Designing a minibinder against a NifU C-terminal domain

The target is a bacterial protein containing a NifU C-terminal domain, a fold associated with iron-sulfur cluster assembly. The site considered here spans two helices and a loop near the N-terminus.

Target sequence: MADIPFSNEELKEAVAGVLDEVRPMLQMDGGDVTLIDVRKPVVFVQLQGGCVGCASAGATLKYGIEKALKEKIHPELVVMNVPHGYEDKLDELVKYSF

Starting binder, 66 residues: HLRLSPETRREIEAVIEWARMILRKARAYLRGESEGAVSPKLARFLLRIARRQLRKIFARARREQQ

On the target, Pro5 and Phe6 lie in the loop, one helix runs through Glu10, Glu13, Ala14, Gly17, Val18 and Glu21, and another supplies Glu71, Lys72 and Ile73. All structures and outcomes here are computed predictions, untested by experiment. The starting binder, which the model cannot place confidently on the target, is our first working design.

1. After K25Y, the binder is predicted to hold the target more loosely than the working design does. An aromatic ring replaces a flexible positive side chain in helix 1, but neither version docks convincingly, so contacts cannot explain the loss.

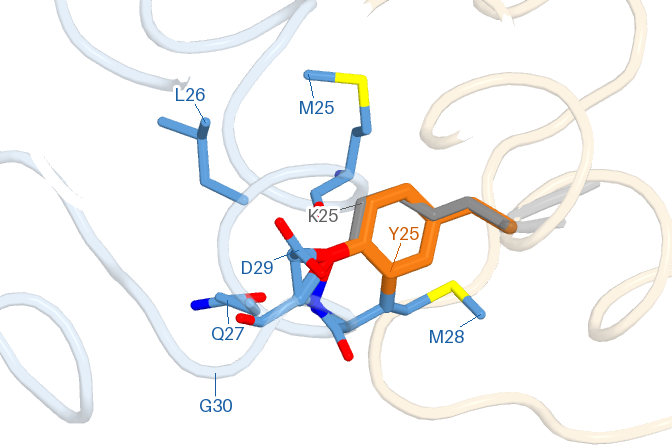
K25Y near target Met25 to Gly30, with the old binder laid onto the new pose; in close-ups the old side chain is gray, the new one orange and the target's residues blue. The close-ups each come from a single predicted structure, whose polar contacts are dashed; the text counts only contacts that most of the models share.

2. The computed effect of L42F with F45M is negative for binding. These mutations move aromatic bulk along helix 2, and the binder's placement stays uncertain.

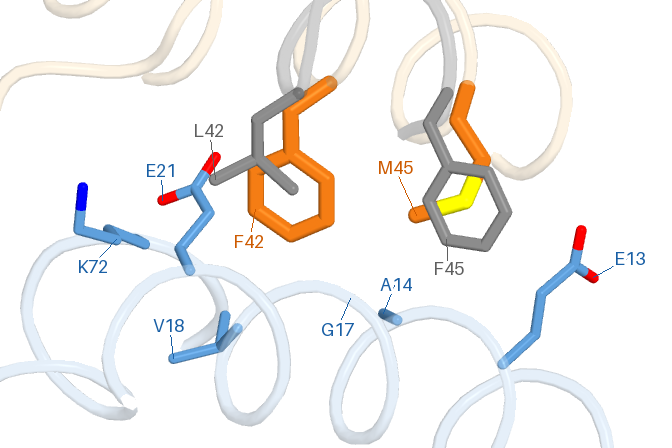
L42F and F45M, with target Glu13, Ala14, Gly17, Val18, Glu21 and Lys72.

3. The predicted affinity of the I49M, Q53N variant decreases. Helix 2 trades a branched side chain for a flexible one and has an amide shortened, again with no reliable pose to interpret.

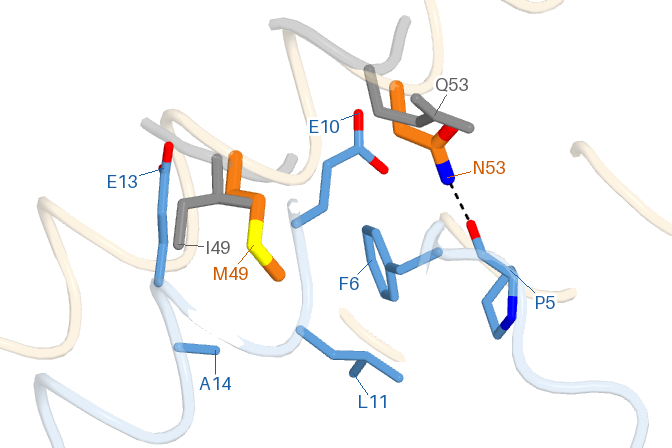
I49M and Q53N, with target Pro5, Phe6, Glu10, Leu11, Glu13 and Ala14.

4. With W18V and I49H, the modelled grip is looser than the working design's. Both helices give up hydrophobic surface, though without a settled complex I cannot tie the loss to that.

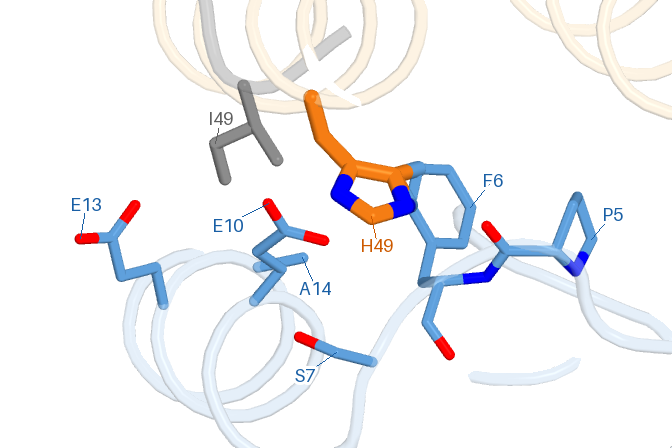
I49H, with target Pro5, Phe6, Ser7, Glu10, Glu13 and Ala14.

5. A14D with K56E computes as unfavorable for binding. Each helix gains a carboxylate, plausibly a poor match for a glutamate-rich site, but there are still no dependable contacts to check.

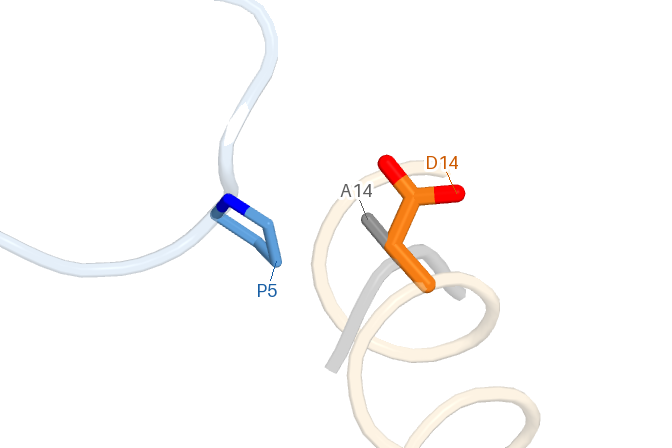
The binder's A14D, with target Pro5.

6. With A37F and Q53R, predicted affinity increases greatly, and a confident pose appears. Arg53, in helix 2, lies against target Phe6 and Glu10 and forms a salt bridge with the latter, which the neutral glutamine could not do. Phe37, in the binder's loop, makes a backbone hydrogen bond to target Lys72. The mutations arrive together, so neither can claim the gain alone, and both enter the working design.

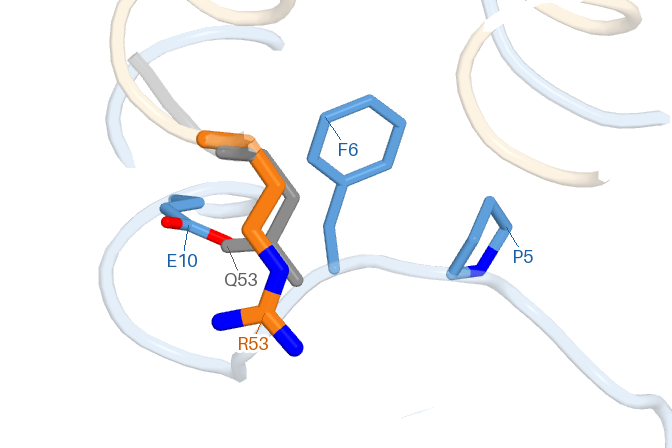
Q53R, with target Pro5, Phe6 and Glu10.

7. After L46Y, the binder is expected to hold on far more loosely. Leu46, in helix 2, rests on target Ala14, whereas with tyrosine the model no longer finds a convincing pose. A polar hydroxyl may be hard to accommodate on this nonpolar spot.

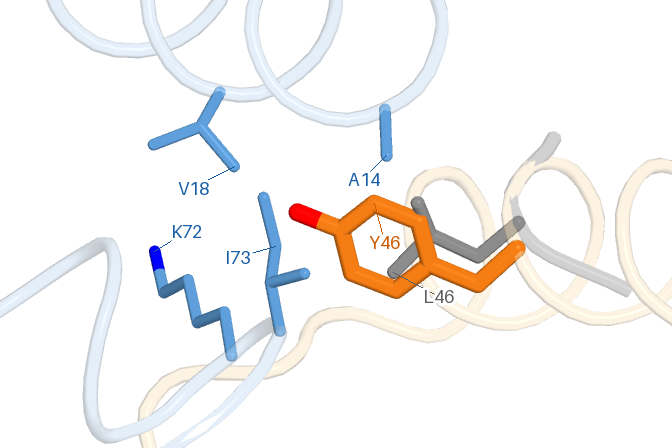
L46Y, with target Ala14, Val18, Lys72 and Ile73.

8. The computed effect of W18M is strongly negative for binding. Trp18, in helix 1, lies against target Phe6 and Ile73 and hydrogen bonds to the Ile73 backbone. Methionine offers neither the broad ring nor its NH donor, which probably explains why docking becomes uncertain.

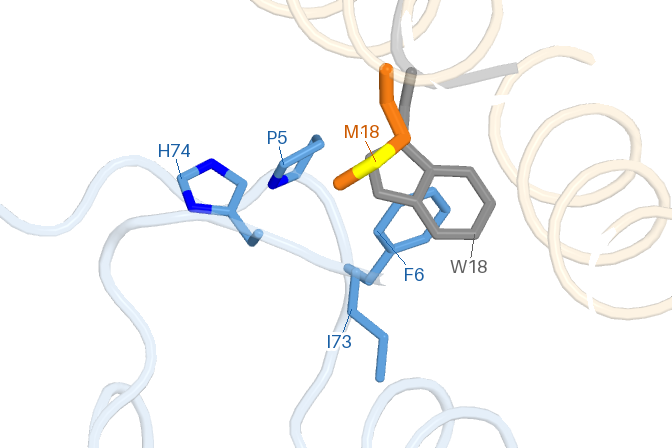
W18M, with target Pro5, Phe6, Ile73 and His74.

9. The predicted affinity of the L46W, R53F variant decreases. Trp46 reaches beyond target Ala14 to Gly17, Val18, Glu21 and Lys72, and hydrogen bonds to Glu21. Phe53 still touches target Phe6 and Glu10 but cannot form the salt bridge. The binder shifts, picking up contacts through its Glu11, Trp18 and Val38, while its Lys25 leaves target Glu71 and its Glu35 loses a salt bridge to target Lys67. The new contacts apparently do not repay the lost polar ones.

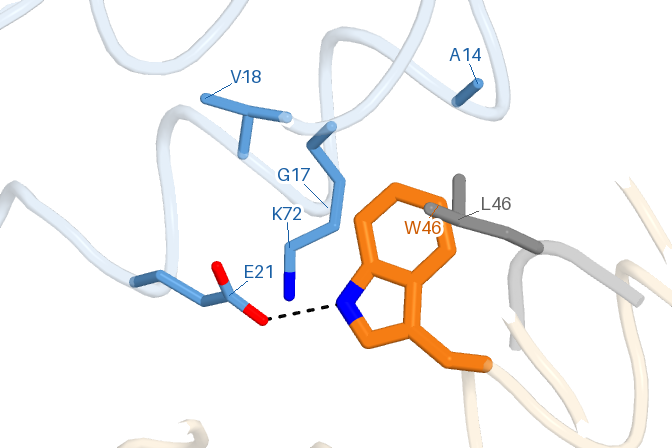
L46W, with target Ala14, Gly17, Val18, Glu21 and Lys72.

10. With I49M and K56V, the modelled hold is looser than the working design's. Ile49 sits among target Phe6, Glu10, Glu13 and Ala14, and methionine keeps these contacts except Glu13. Valine at 56 gives up lysine's salt bridge to Glu10 and makes no lasting contact. The binder's Phe45 also stops packing on Gly17, and its Arg53 on Glu10. Either the lost charge pair or the poorer packing could be responsible.

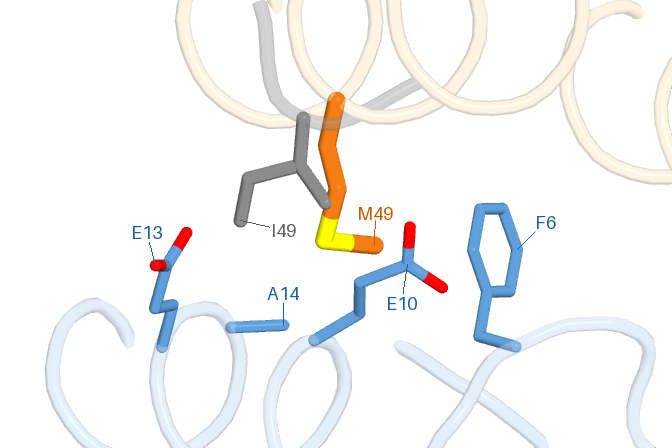
I49M, with target Phe6, Glu10, Glu13 and Ala14.

11. L42H computes as very unfavorable for binding. Leu42, in helix 2, covers target Gly17, Val18 and Glu21, and with histidine the pose becomes unreliable. Glycine leaves a shallow patch on the target helix, which seems to suit leucine better than a rigid, polar ring.

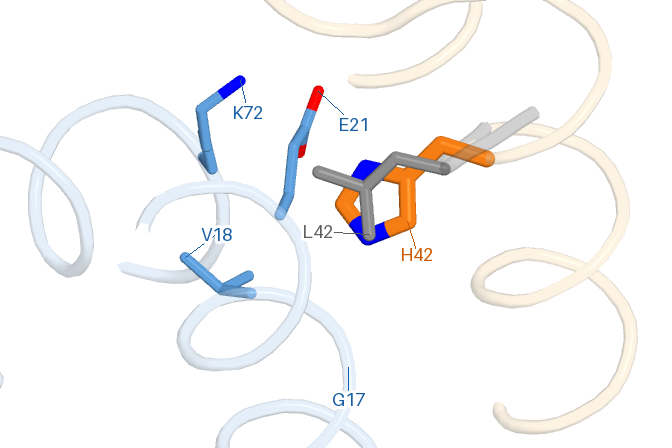
L42H, with target Gly17, Val18, Glu21 and Lys72.

12. The predicted affinity of the K25W, L42M variant falls sharply, and it has no dependable placement. The binder's Lys25 lies along target Glu71 and hydrogen bonds to its backbone, a reach tryptophan is unlikely to copy. Methionine stays hydrophobic but lacks the branching Leu42 presents to the Gly17 patch. Either change could be at fault.

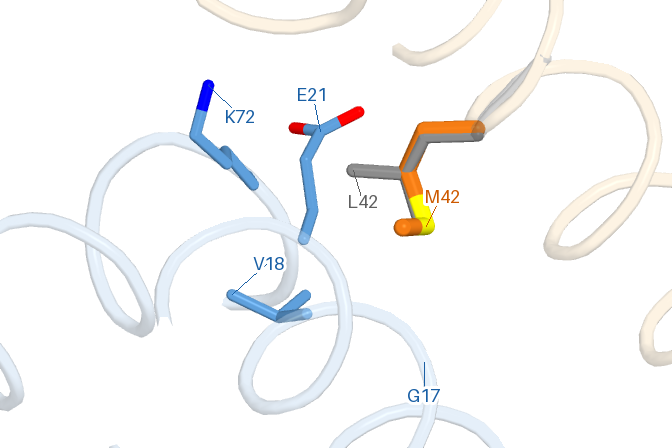
L42M, with the variant laid onto the earlier design's pose, beside target Gly17, Val18, Glu21 and Lys72.

13. After L42Y, the binder is predicted to hold on much more loosely. Leucine's packing on target Gly17, Val18 and Glu21 again gives way to uncertain docking. Together with the histidine result, this suggests that the patch has little tolerance for polar rings.

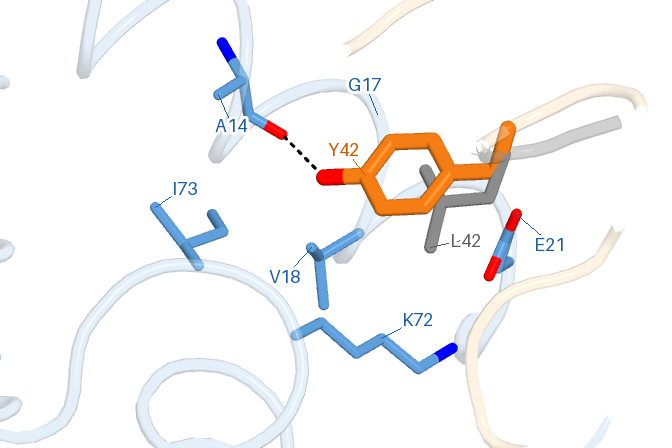
L42Y, with target Ala14, Gly17, Val18, Glu21, Lys72 and Ile73.

14. The computed effect of L46F is positive for binding. Where leucine touches only target Ala14, phenylalanine also reaches Val18, Lys72 and Ile73, spanning both target helices. Tyrosine differs only by its hydroxyl, so I infer that this space takes a ring best when it is wholly nonpolar. The binder's Phe37 now lies against target Glu71 and its Lys25 no longer packs there, while its Glu35 loses both the Lys67 salt bridge and an unfavorable closeness to Glu71. Phe46 joins the working design.

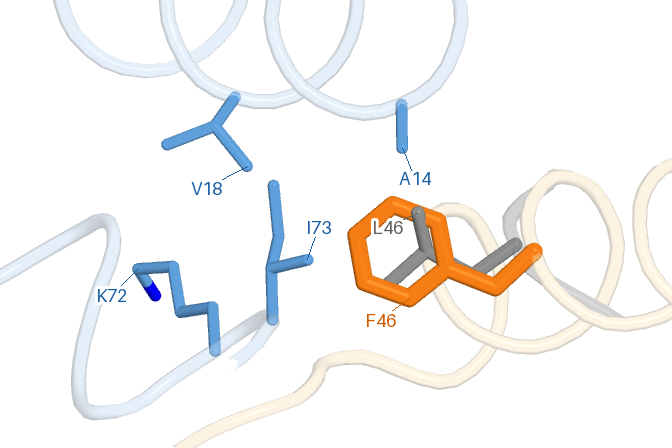
L46F, with target Ala14, Val18, Lys72 and Ile73.

15. With F37I and L42N, predicted affinity drops steeply, and confidence in the pose goes too. In the working design, Phe37 rests on target Glu71 and makes its backbone hydrogen bond to Lys72, while Leu42 touches Gly17 and Lys72. Isoleucine removes the flat ring and asparagine puts a polar amide on a packing surface; their effects cannot be separated.

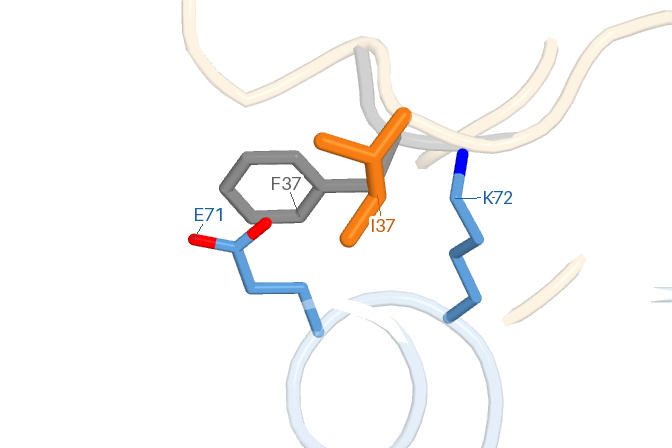
F37I, with the variant laid onto the earlier design's pose, beside target Glu71 and Lys72.

16. After F37Y and L42F, the modelled grip is far looser, with no trustworthy pose. The loop ring beside target Glu71 gains a hydroxyl, and a bulkier side chain replaces the leucine against Gly17 and Lys72. Crowding at 42 would fit the other rings tried there, but Tyr37 may contribute.

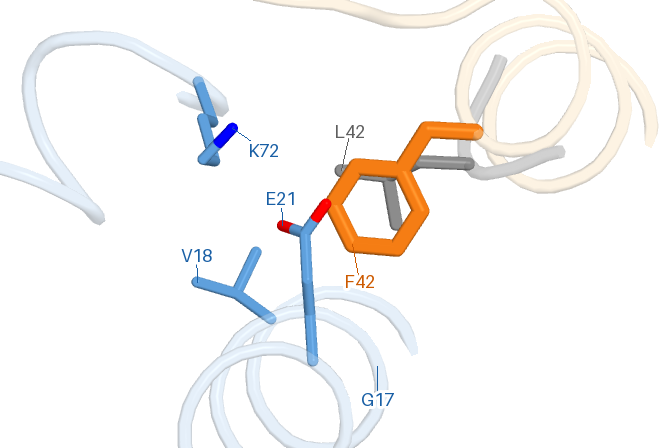
L42F, with target Gly17, Val18, Glu21 and Lys72.

17. L23R with F45L computes as favorable for binding. Position 23, in helix 1, makes no persistent target contact as either leucine or arginine. Phe45 lies over target Glu13 and Gly17, while the smaller Leu45 keeps only Glu13. The binder's Leu42 regains target Val18, its Val38 leaves Lys72, and its Ala50 leaves Phe6. These contacts do not readily explain the gain, and both mutations are carried forward.

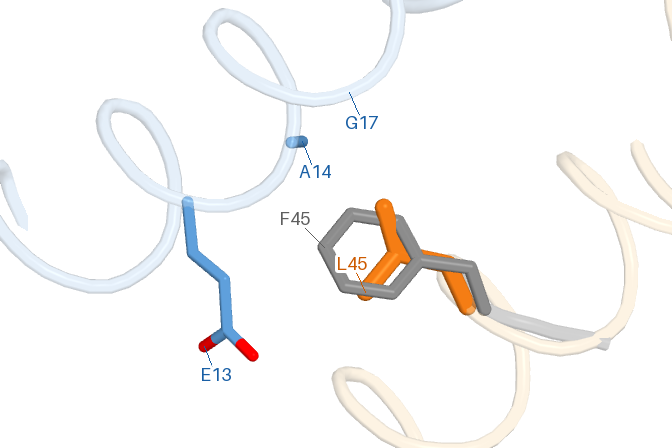
F45L, with target Glu13, Ala14 and Gly17.

18. The predicted affinity of the L42V, F46Y variant decreases greatly, and the binder no longer docks convincingly. Valine may be too short to match leucine's reach to target Gly17, Val18 and Lys72. Tyrosine brings a hydroxyl to where Phe46 meets Ala14, Val18, Lys72 and Ile73, echoing design 7, although here the blame cannot be divided.

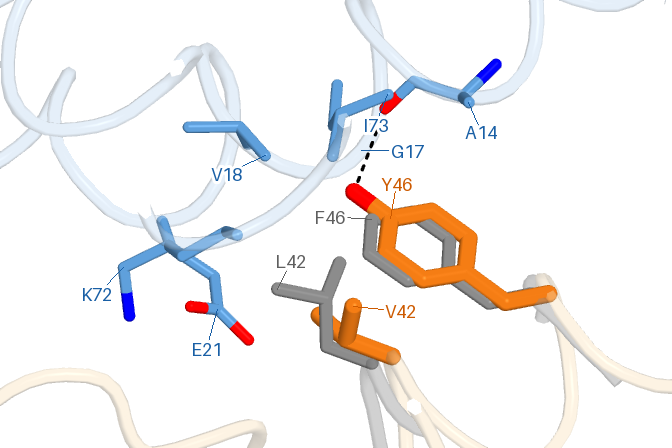
F46Y and L42V, with target Ala14, Gly17, Val18, Glu21, Lys72 and Ile73.

The best overall is design 17, carrying L23R, A37F, F45L, L46F and Q53R. It has a confidently modelled interface and is predicted to bind far better than the starting binder.

Final sequence: HLRLSPETRREIEAVIEWARMIRRKARAYLRGESEGFVSPKLARLFLRIARRRLRKIFARARREQQ

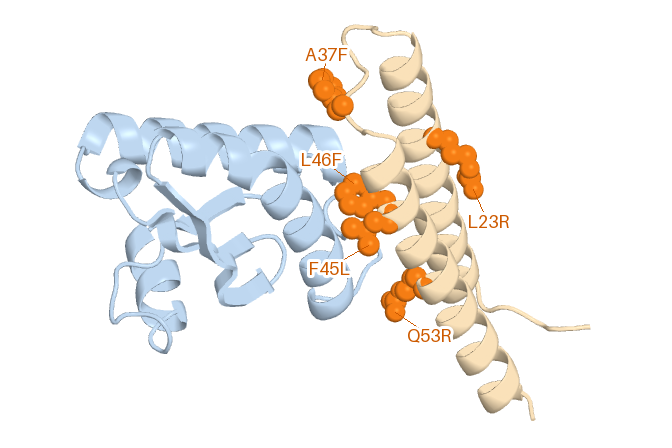
The final complex, with the target pale blue, the binder pale orange and the side chains that differ from the start as orange spheres.

The predictions favor a hydrophobic center with positive charges beside it. In binder helix 2, they favor leucine at 42 over target Gly17 and Val18, phenylalanine at 46 between the target helices, and isoleucine at 49 against Phe6 and Ala14. Leu45 touches target Glu13, which forms a salt bridge with the binder's Arg52, while Arg53 and Lys56 pair with target Glu10. Arg53 also hydrogen bonds to the backbone of target Pro5.

In binder helix 1, Ala14 and Val15 meet the target's Pro5 and Phe6 loop, Trp18 supplies both a ring for Phe6 and a donor for the Ile73 backbone, and Lys25 reaches the Glu71 backbone. From the binder's loop, Phe37 engages target Glu71 and Lys72, and Ser39 hydrogen bonds to Glu21.

The clearest things to avoid, each tested alone, are methionine at 18, histidine or tyrosine at 42, and tyrosine at 46. The predictions also disfavor any other replacement tried for Leu42, changing Lys25 or Phe37, and removing the positive charges facing Glu10, though that evidence comes from paired mutations or uncertain poses.